Q: An arginine on one of the target's helices sits among the binder's loops, meeting both antibody chains. The target is Mu-like prophage protein gp16 from Comamonadaceae, possibly just one domain of it: MSKLARDNRNADLARIHMAKAQLGMDDATYRTVLMTQCGVSSARDLDHAGRQRMLRYLQTQGAAPAKKRPFGQPEKIEWLWKKLGEAQRIRDASPQALLAFIARVTGTGYSHARFLPVADATKVIEALKAMLNRPKADARP

The starting binder is an antibody Fv: VH: EVQLVESGGGLVQPGGSLRLSCAASGFTFRYYDMSWVRQAPGKGLEWVANINSIFNEKYYLDSLKGRFTISRDNAKNSLYLQMNSLRAEDTAVYYCARDVEGVPGGFDPWGQGTLVTVSS VL: DIQMTQSPSSLSASVGDRVTITCRASQGILSALAWYQQKPGKAPKLLLYAASKLESGVPSRFSGSGSGTDFTLTISSLQPEDFATYYCQQDLGRLFTFGQGTKVEIK

Co-folded model of the target and the binder:
């Protein structure tokens, strides 16, 4: 059995669970929705078409679309920034400090890492990696 | 202790040149961005130049481009400022300063400064 | 260039007074602002960074606030050692512009 076939079903079910949680939907309502929209009593009985129908329904009720995209440059930037803060390599791990760091590296003010062009995001990632890979020779004063 | 010590200041005629040095100790110099900041007598602080630690990129106050060059030698833990075509308005105390931990967070520490006097 | 305008340029105060110094940026700088203290004949000393974060060893009577364009340094109860000139500095991006300074004098 291929890993991709298993991953698709499990990923869809995780997205449905996350959407249920985002809406604050109790179990009784959730089961009612499964039965009325998809004809099943459990999400585990959904086929591919049923899982897609359920996701669309939950989005119409106000759930944000589940992010099912690969780990991209903005997510890597935010992850590296978090790691630098955890390692105490930066004195301010806030999102505002990240934006200031990005402006310093790129020369351009961005309101979020997702707006970085690929080349700028690459440069920021390389800077963050360089900082994280330093030996911890300089203890903070 | 973390320490920065500037040297190379002195009296120079207009049109002349001077090279300032800043010796760093007590920290891993190559990890930090470094700046030069100047202060004319009785005046406020004016940023002069910065050199990035990771990319070795150099940035200058626009009015000084082409006349001043910042450089560093990580093997000698030293920062330099080459000043050419000096003018009377370049008369100032010149400080070197470390960017704290390579991220925006102010400059700390500063050296005690070296005086450059440009006069006939 | 981002201009940094401090206000007032000077003030007279007594020990124990609350002192407030303002700094305005000509465009938004997030919270990328530092405050420095300078005494005559000495190098500047970092007091606060990131607008409000206190540098190690700086007394808690110093505080900072603001974001975007308007920033404030406050000394809650002025001490004799606080008579000095104070500078703000923006450090967003690659420009490190200083304000013109505020001299705090004894009354």
């Amino acid at each position: 059995m291929s890993k991709l076939a298993r991953d698709n079903r499990n990923a869809d079910l995780a997205r449905i669970h996350m959407a249920k949680a985002q809406l604050g939907m109790d179990d009784a309502t959730y089961r009612t929705v499964l039965m009325t929209q998809c004809g099943v009593s459990s999400a585990r009985d959904l086929d591919h078409a049923g899982r897609q129908r359920m996701l669309r329904y939950l989005q119409t009720q106000g759930a944000a679309p589940a992010k099912k995209r690969p780990f991209g440059q903005p997510e890597k930037i935010e992850w590296l920034w978090k790691k630098l803060g955890e390692a105490q390599r930066i004195r301010d791990a806030s999102p505002q400090a990240l934006l200031a760091f990005i402006a310093r590296v790129t020369g351009t003010g961005y309101s979020h890492a997702r707006f970085l062009p690929v080349a700028d995001a690459t440069k920021v990632i390389e800077a963050l990696k360089a900082m994280l890979n330093r030996p911890k020779a300089d203890a903070r004063p | 202790e973390v320490q920065l010590v500037e040297s190379g200041g002195g009296l120079v005629q207009p049109g002349g040149s001077l090279r300032l040095s800043c010796a760093a100790s007590g920290f891993t110099f190559r990890y930090y961005d470094m700046s030069w900041v100047r202060q004319a007598p009785g005046k406020g602080l004016e940023w002069v130049a910065n050199i990035n630690s990771i990319f070795n990129e150099k940035y200058y106050l626009d009015s000084l481009k082409g006349r001043f060059t910042i450089s560093r030698d990580n093997a000698k833990n030293s920062l330099y400022l080459q000043m050419n075509s000096l003018r009377a308005e370049d008369t100032a105390v010149y400080y070197c300063a470390r960017d704290v931990e390579g991220v925006p967070g102010g400059f700390d520490p500063w050296g005690q400064g070296t005086l450059v006097t440009v006069s006939s | 260039d981002i201009q940094m305008t401090q206000s007032p340029s000077s003030l007279s105060a007594s020990v124990g007074d609350r002192v407030t110094i303002t700094c305005r940026a000509s465009q938004g700088i997030l919270s990328a602002l530092a405050w420095y203290q300078q005494k005559p004949g000495k190098a500047p000393k970092l007091l606060l960074y990131a607008a409000s974060k206190l540098e190690s060893g700086v007394p808690s009577r110093f505080s900072g606030s603001g974001s975007g364009t308007d920033f404030t340094l406050t000394i809650s109860s002025l001490q004799p050692e606080d008579f000095a000139t104070y500078y703000c500095q923006q450090d967003l991006g690659r420009l490190f512009t200083f304000g013109q300074g505020t001299k705090v004098e004894i009354k």

How do they fit together?

A: Structures and outcomes alike are computed, with each effect coming from a comparison of predicted interfaces and none from measurement. Numbering runs sequentially along each chain. That arginine, target R104, pairs with heavy-chain D99 and lies against light-chain F96. Nearby, target A100 offers a small nonpolar surface, while target R91, K123 and R134 make polar contacts. Each trial starts from the best design so far, called the template.

Q: The first trial combines light-chain A32G, L92G and G93A. L92 rests on target A100 and A103, while A32 and G93 only graze that helix. How does this compare with the template?

A: It probably underperforms, so the template stays. G92 hardly reaches the helix, G32 has no steady contact, and A93 only brushes target R104. Lost nonpolar cover is a plausible cause, though the replacements are not separated.

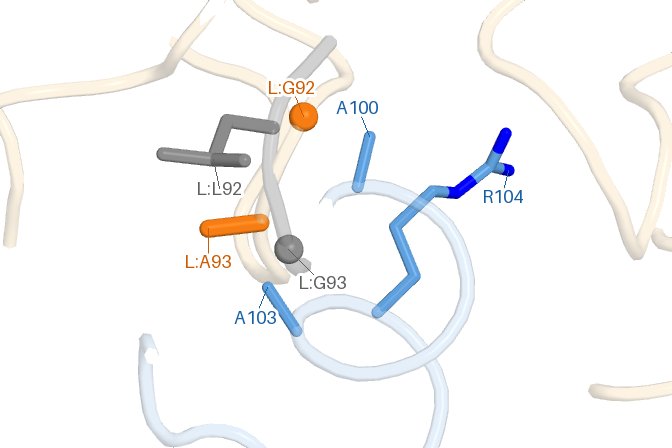
Light-chain L92G and G93A near target A100, A103 and R104, with old side chains gray, new ones orange and target residues blue. Here and below, any dashes link polar atoms that lie close in one sampled model; the text goes by what most predictions agree on, which may be fewer bonds.

Q: Heavy-chain P104, in CDR-H3, lies against target A100. Is the P104Y variant going to bind worse?

A: No, better, by the prediction, and it becomes the template. Tyrosine keeps A100 and extends to target D92 and A97, while light-chain G93 gains a backbone hydrogen bond to target R104. The larger ring probably covers surface that proline cannot reach.

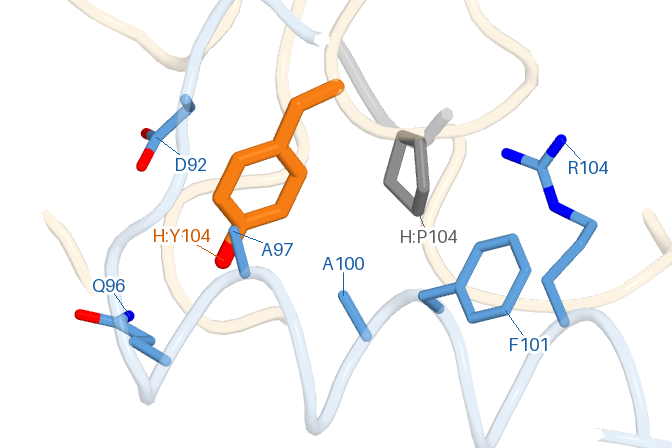
Heavy-chain P104Y with target D92, Q96, A97, A100, F101 and R104.

Q: Take heavy-chain G26R, Y31T and D108K. G26 has no steady contact, Y31 leans on target R134, and D108 forms a salt bridge with target R140. How does affinity change?

A: It probably falls sharply, and the set is dropped. The model cannot place this variant reliably. Adding positive charge near an arginine-rich surface and removing an aromatic ring could both hurt.

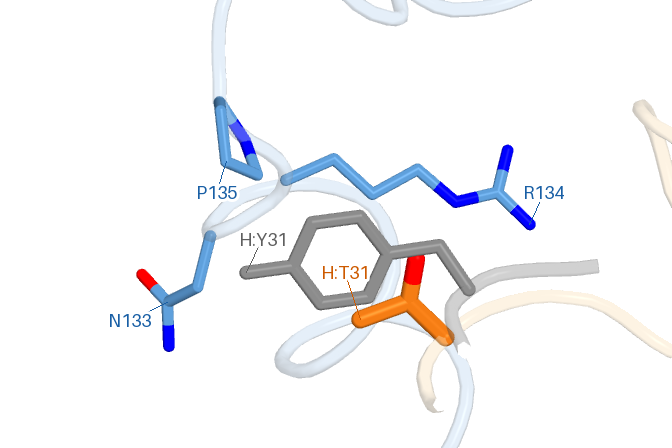
Heavy-chain Y31T with target N133, R134 and P135.

Q: Next come heavy-chain V103S and D108W with light-chain L92E. V103 touches target A100 and F101, D108 pairs with target R140, and L92 covers A100. Does the variant hold on more tightly?

A: Seemingly not; its predicted grip loosens greatly, and the template stands. No dependable arrangement emerges. Polar groups replace nonpolar ones at A100 and a salt bridge partner disappears, so blame cannot be assigned singly.

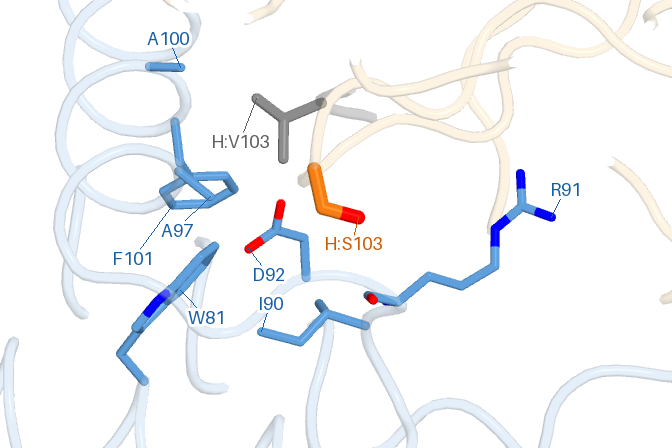
Heavy-chain V103S, laid onto the template's pose, with target W81, I90, R91, D92, A97, A100 and F101.

Q: Light-chain S31 just brushes target Q96. How does S31N measure up?

A: It probably underperforms the template by a wide margin and is set aside. The asparagine hydrogen-bonds to target D92, but light-chain D91 and G93 lose their backbone hydrogen bonds to target R104. In this template, the new bond may come at the expense of more valuable ones.

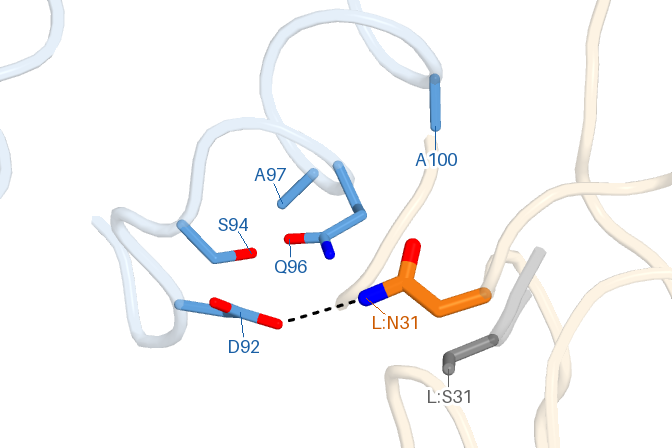
Light-chain S31N with target D92, S94, Q96, A97 and A100.

Q: Heavy-chain V100 sits against target R91. Will V100P bind worse?

A: Yes, worse in the model, so valine stays. Proline leaves R91 and only skims target R104, and heavy-chain D99 loses its salt bridge to R104. Proline's constrained backbone may distort the loop that presents this aspartate.

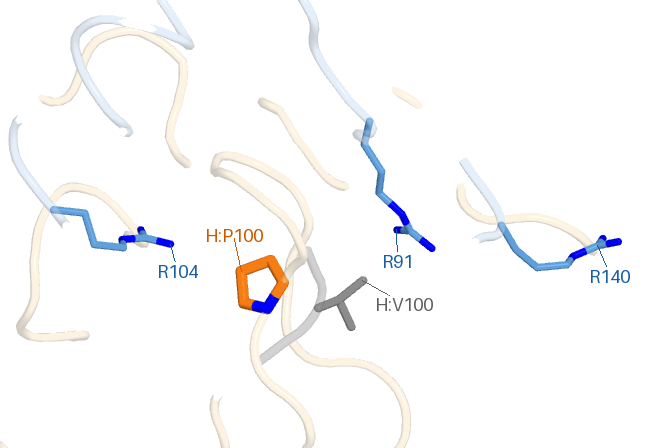
Heavy-chain V100P with target R91, R104 and R140.

Q: Consider heavy-chain Y32I and Y104N with light-chain L30W. Y32 has no steady partner, Y104 covers target D92, A97 and A100, and L30 touches A100. What happens to affinity?

A: It is probably about unchanged, and the template is kept. N104 trades the ring's packing for a hydrogen bond to D92, W30 spreads over target Q96, L99 and A100, and I32 remains uninvolved. Gains and losses may cancel.

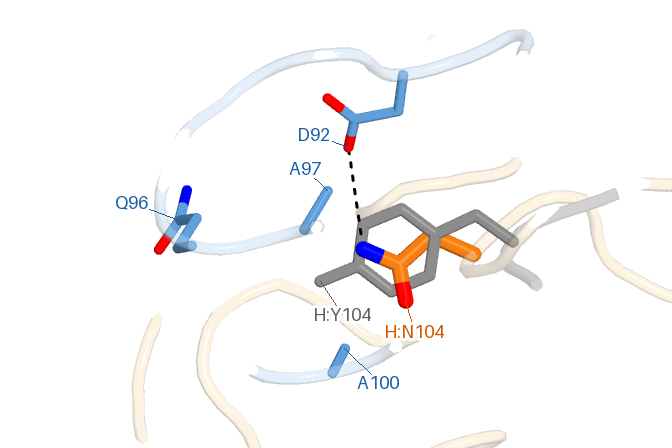
Heavy-chain Y104N with target D92, Q96, A97 and A100.

Q: Light-chain Y49, a framework residue, lies against target R91. Does Y49L hold on more tightly?

A: Seemingly not; the modelled grip is far looser, so tyrosine remains. Leucine still touches R91, but heavy-chain G105 loses its backbone hydrogen bond to it, and heavy-chain Y104 slips off target A100. An aromatic face suits arginine's flat, charged end and may also brace CDR-H3.

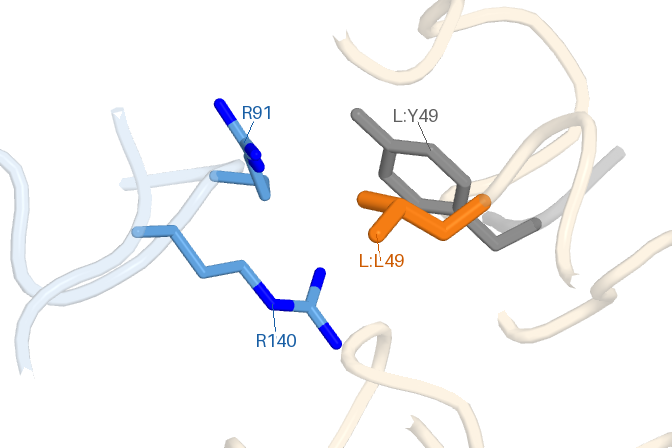
Light-chain Y49L with target R91 and R140.

Q: How does light-chain Y49N, at that same contact with target R91, compare with the template?

A: It probably underperforms and is not kept. Asparagine touches and hydrogen-bonds to R91, yet the bond from heavy-chain G105 again disappears. Both results suggest that the ring supports this region in a way the smaller side chains cannot.

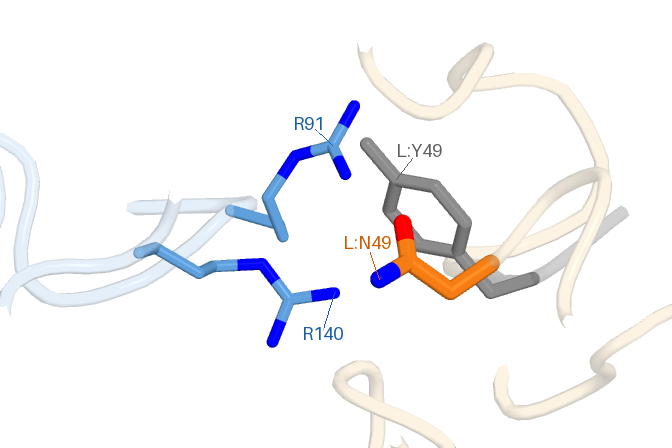
Light-chain Y49N with target R91 and R140.

Q: Light-chain L92 currently rests on target A100. Is L92F going to bind worse?

A: No, it is predicted to bind better and becomes the template. Phenylalanine covers both A100 and target A103. Alanines leave room for a broad ring to approach the helix, which apparently outweighs losses elsewhere, including the salt bridge from heavy-chain E101 to target R134.

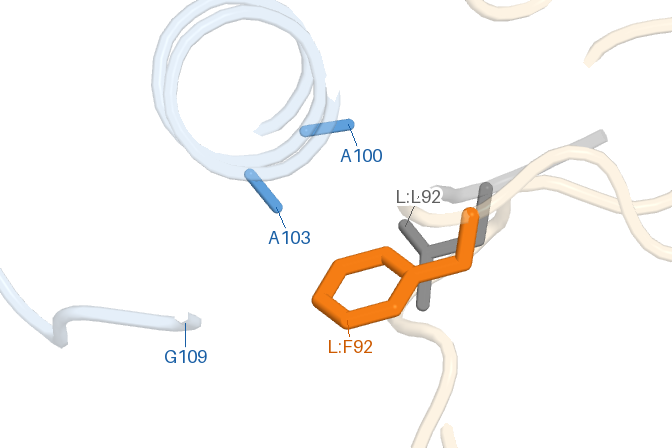
Light-chain L92F with target A100, A103 and G109.

Q: Light-chain L30 now contacts target Q96, L99 and A100. How does L30E change affinity?

A: It probably lowers it greatly, and leucine stays. The prediction yields no trustworthy complex. A carboxylate on this largely nonpolar patch would likely give up water without gaining a charged partner.

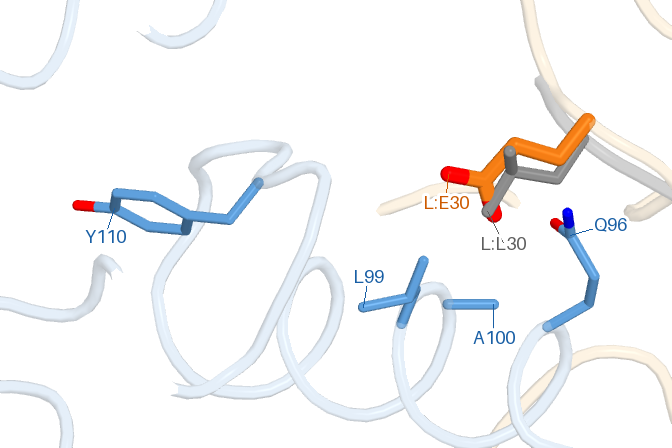
Light-chain L30E, laid onto the template's pose, with target Q96, L99, A100 and Y110.

Q: Now take heavy-chain E101P and V103A with light-chain S31N. E101 grazes target R89, I90 and R91, V103 touches target A100 and F101, and S31 has no steady contact. Is the hold tighter?

A: Seemingly not; the computed grip loosens, and the set is discarded. A103 keeps F101 and makes a backbone hydrogen bond to target R104, N31 meets target Q96, and P101 makes little contact. Heavy-chain G102 loses its backbone bond to R104, perhaps because the loop shifts, but this trial cannot single out a cause.

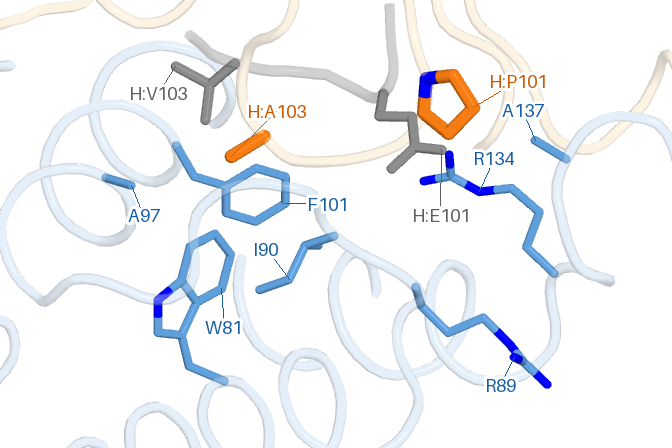
Heavy-chain V103A and E101P with target W81, R89, I90, A97, F101, R134 and A137.

Q: How does heavy-chain V103T alone compare, with the valine touching target A100 and F101?

A: It probably matches the template, which is retained. Threonine keeps A100 but lets go of F101. Its similar branched shape may explain the tolerance.

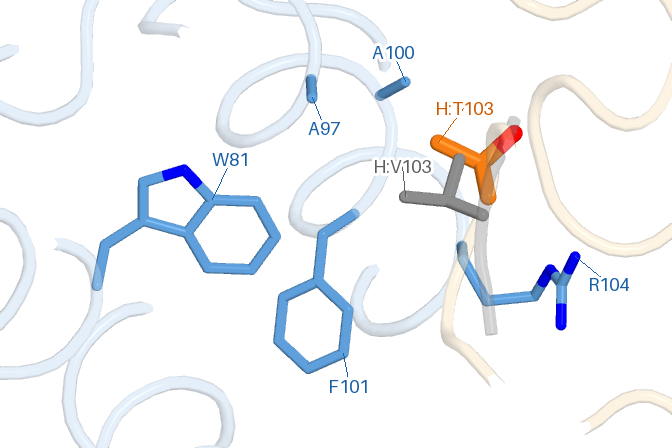
Heavy-chain V103T with target W81, A97, A100, F101 and R104.

Q: Will light-chain L30F, where leucine meets target Q96, L99 and A100, bind worse?

A: Yes, the prediction is worse, so leucine remains. Phenylalanine touches the same residues, and those contacts do not explain the drop. Farther away, heavy-chain D33 loses a salt bridge to target R104, which may contribute.

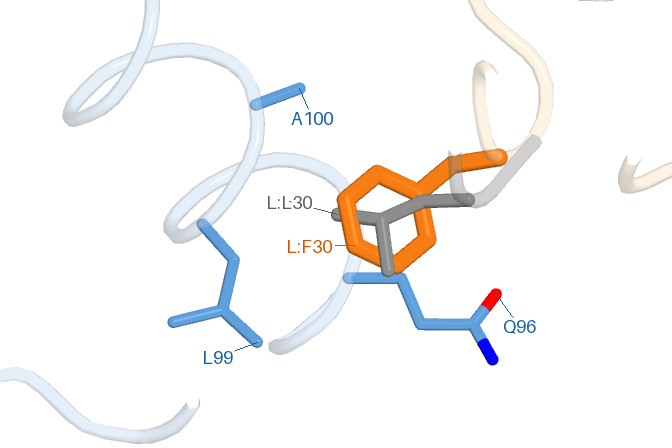
Light-chain L30F with target Q96, L99 and A100.

Q: Another trial joins heavy-chain F55W and V103A with light-chain S31N. F55 lies along target K123, E126 and A127, V103 touches target A100 and F101, and S31 has no steady partner. How does affinity respond?

A: It probably rises, and all three enter the template. W55 keeps the old contacts, reaches target V105 and hydrogen-bonds to E126, as tryptophan's ring NH allows. The new alanine retains F101, and N31 hydrogen-bonds to target D92 and Q96. Tryptophan is an appealing explanation but is never tested alone. Since S31N fares badly by itself in an earlier template, its effect may depend on context.

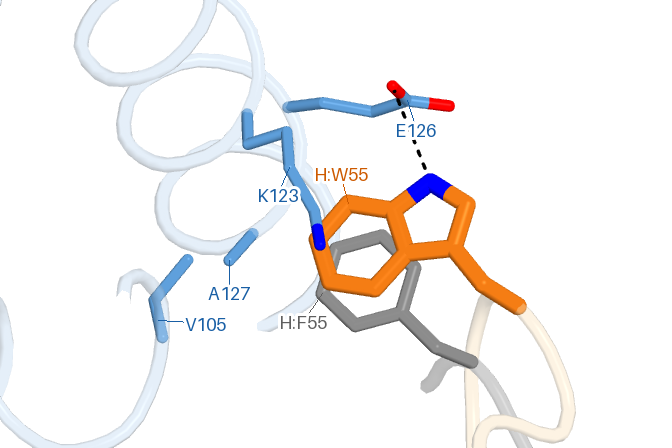
Heavy-chain F55W with target V105, K123, E126 and A127.

Q: Heavy-chain E101 now lies against target I90 and R91, with a salt bridge to R91 and a hydrogen bond to its backbone. Does E101P hold on more tightly?

A: Seemingly not; the predicted grip is much looser, and glutamate stays. Proline gives up those interactions and merely brushes target R134. Its neighbors, heavy-chain V100 and G102, lose backbone hydrogen bonds to target R134 and R104. Both the missing charge and an altered loop shape probably matter.

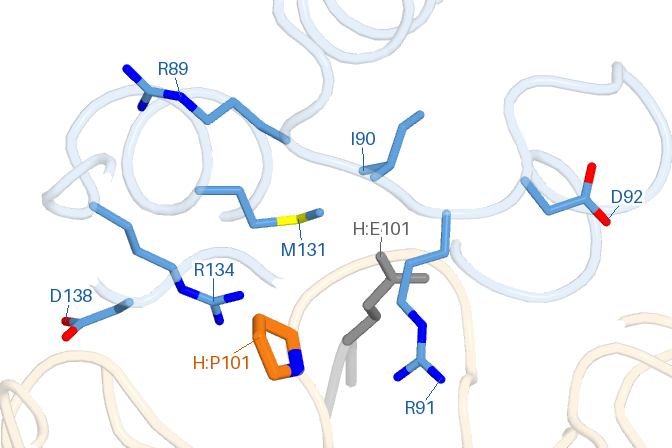
Heavy-chain E101P with target R89, I90, R91, D92, M131, R134 and D138.

Q: Which design comes out best overall?

A: The one carrying heavy-chain F55W, V103A and P104Y with light-chain S31N and L92F. It is predicted to bind far better than the start, with a confidently modelled interface: VH: EVQLVESGGGLVQPGGSLRLSCAASGFTFRYYDMSWVRQAPGKGLEWVANINSIWNEKYYLDSLKGRFTISRDNAKNSLYLQMNSLRAEDTAVYYCARDVEGAYGGFDPWGQGTLVTVSS VL: DIQMTQSPSSLSASVGDRVTITCRASQGILNALAWYQQKPGKAPKLLLYAASKLESGVPSRFSGSGSGTDFTLTISSLQPEDFATYYCQQDFGRLFTFGQGTKVEIK

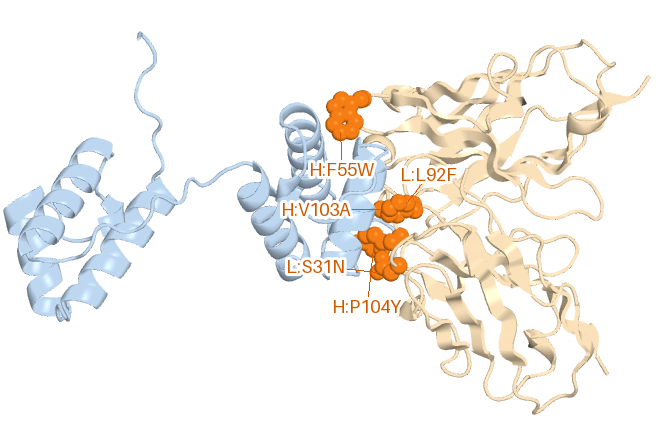
The whole final complex, with the target pale blue, the binder pale orange and side chains that differ from the start as orange spheres.

Q: What does this target want from a binder?

A: The predictions favor acidic partners for its arginines. Target R104 takes heavy-chain D33 and D99 and light-chain D91. Target R91 takes heavy-chain E101 and light-chain E55, along with the ring of light-chain Y49.

They also favor aromatic cover on the helix around target A97, A100 and A103, from heavy-chain Y104 and light-chain F92, with leucine preferred to phenylalanine at light-chain 30. Heavy-chain W55 fits beside target E126, and heavy-chain Y31 lies along target R134, though neither is assessed in isolation. Heavy-chain 103 accommodates valine, threonine or, in combination, alanine.

The predictions argue against charge on the nonpolar patch at light-chain 30, proline at heavy-chain 100 or 101, and trading light-chain Y49 for a smaller side chain. They also caution against new contacts that cost existing bonds to target R104 or R91.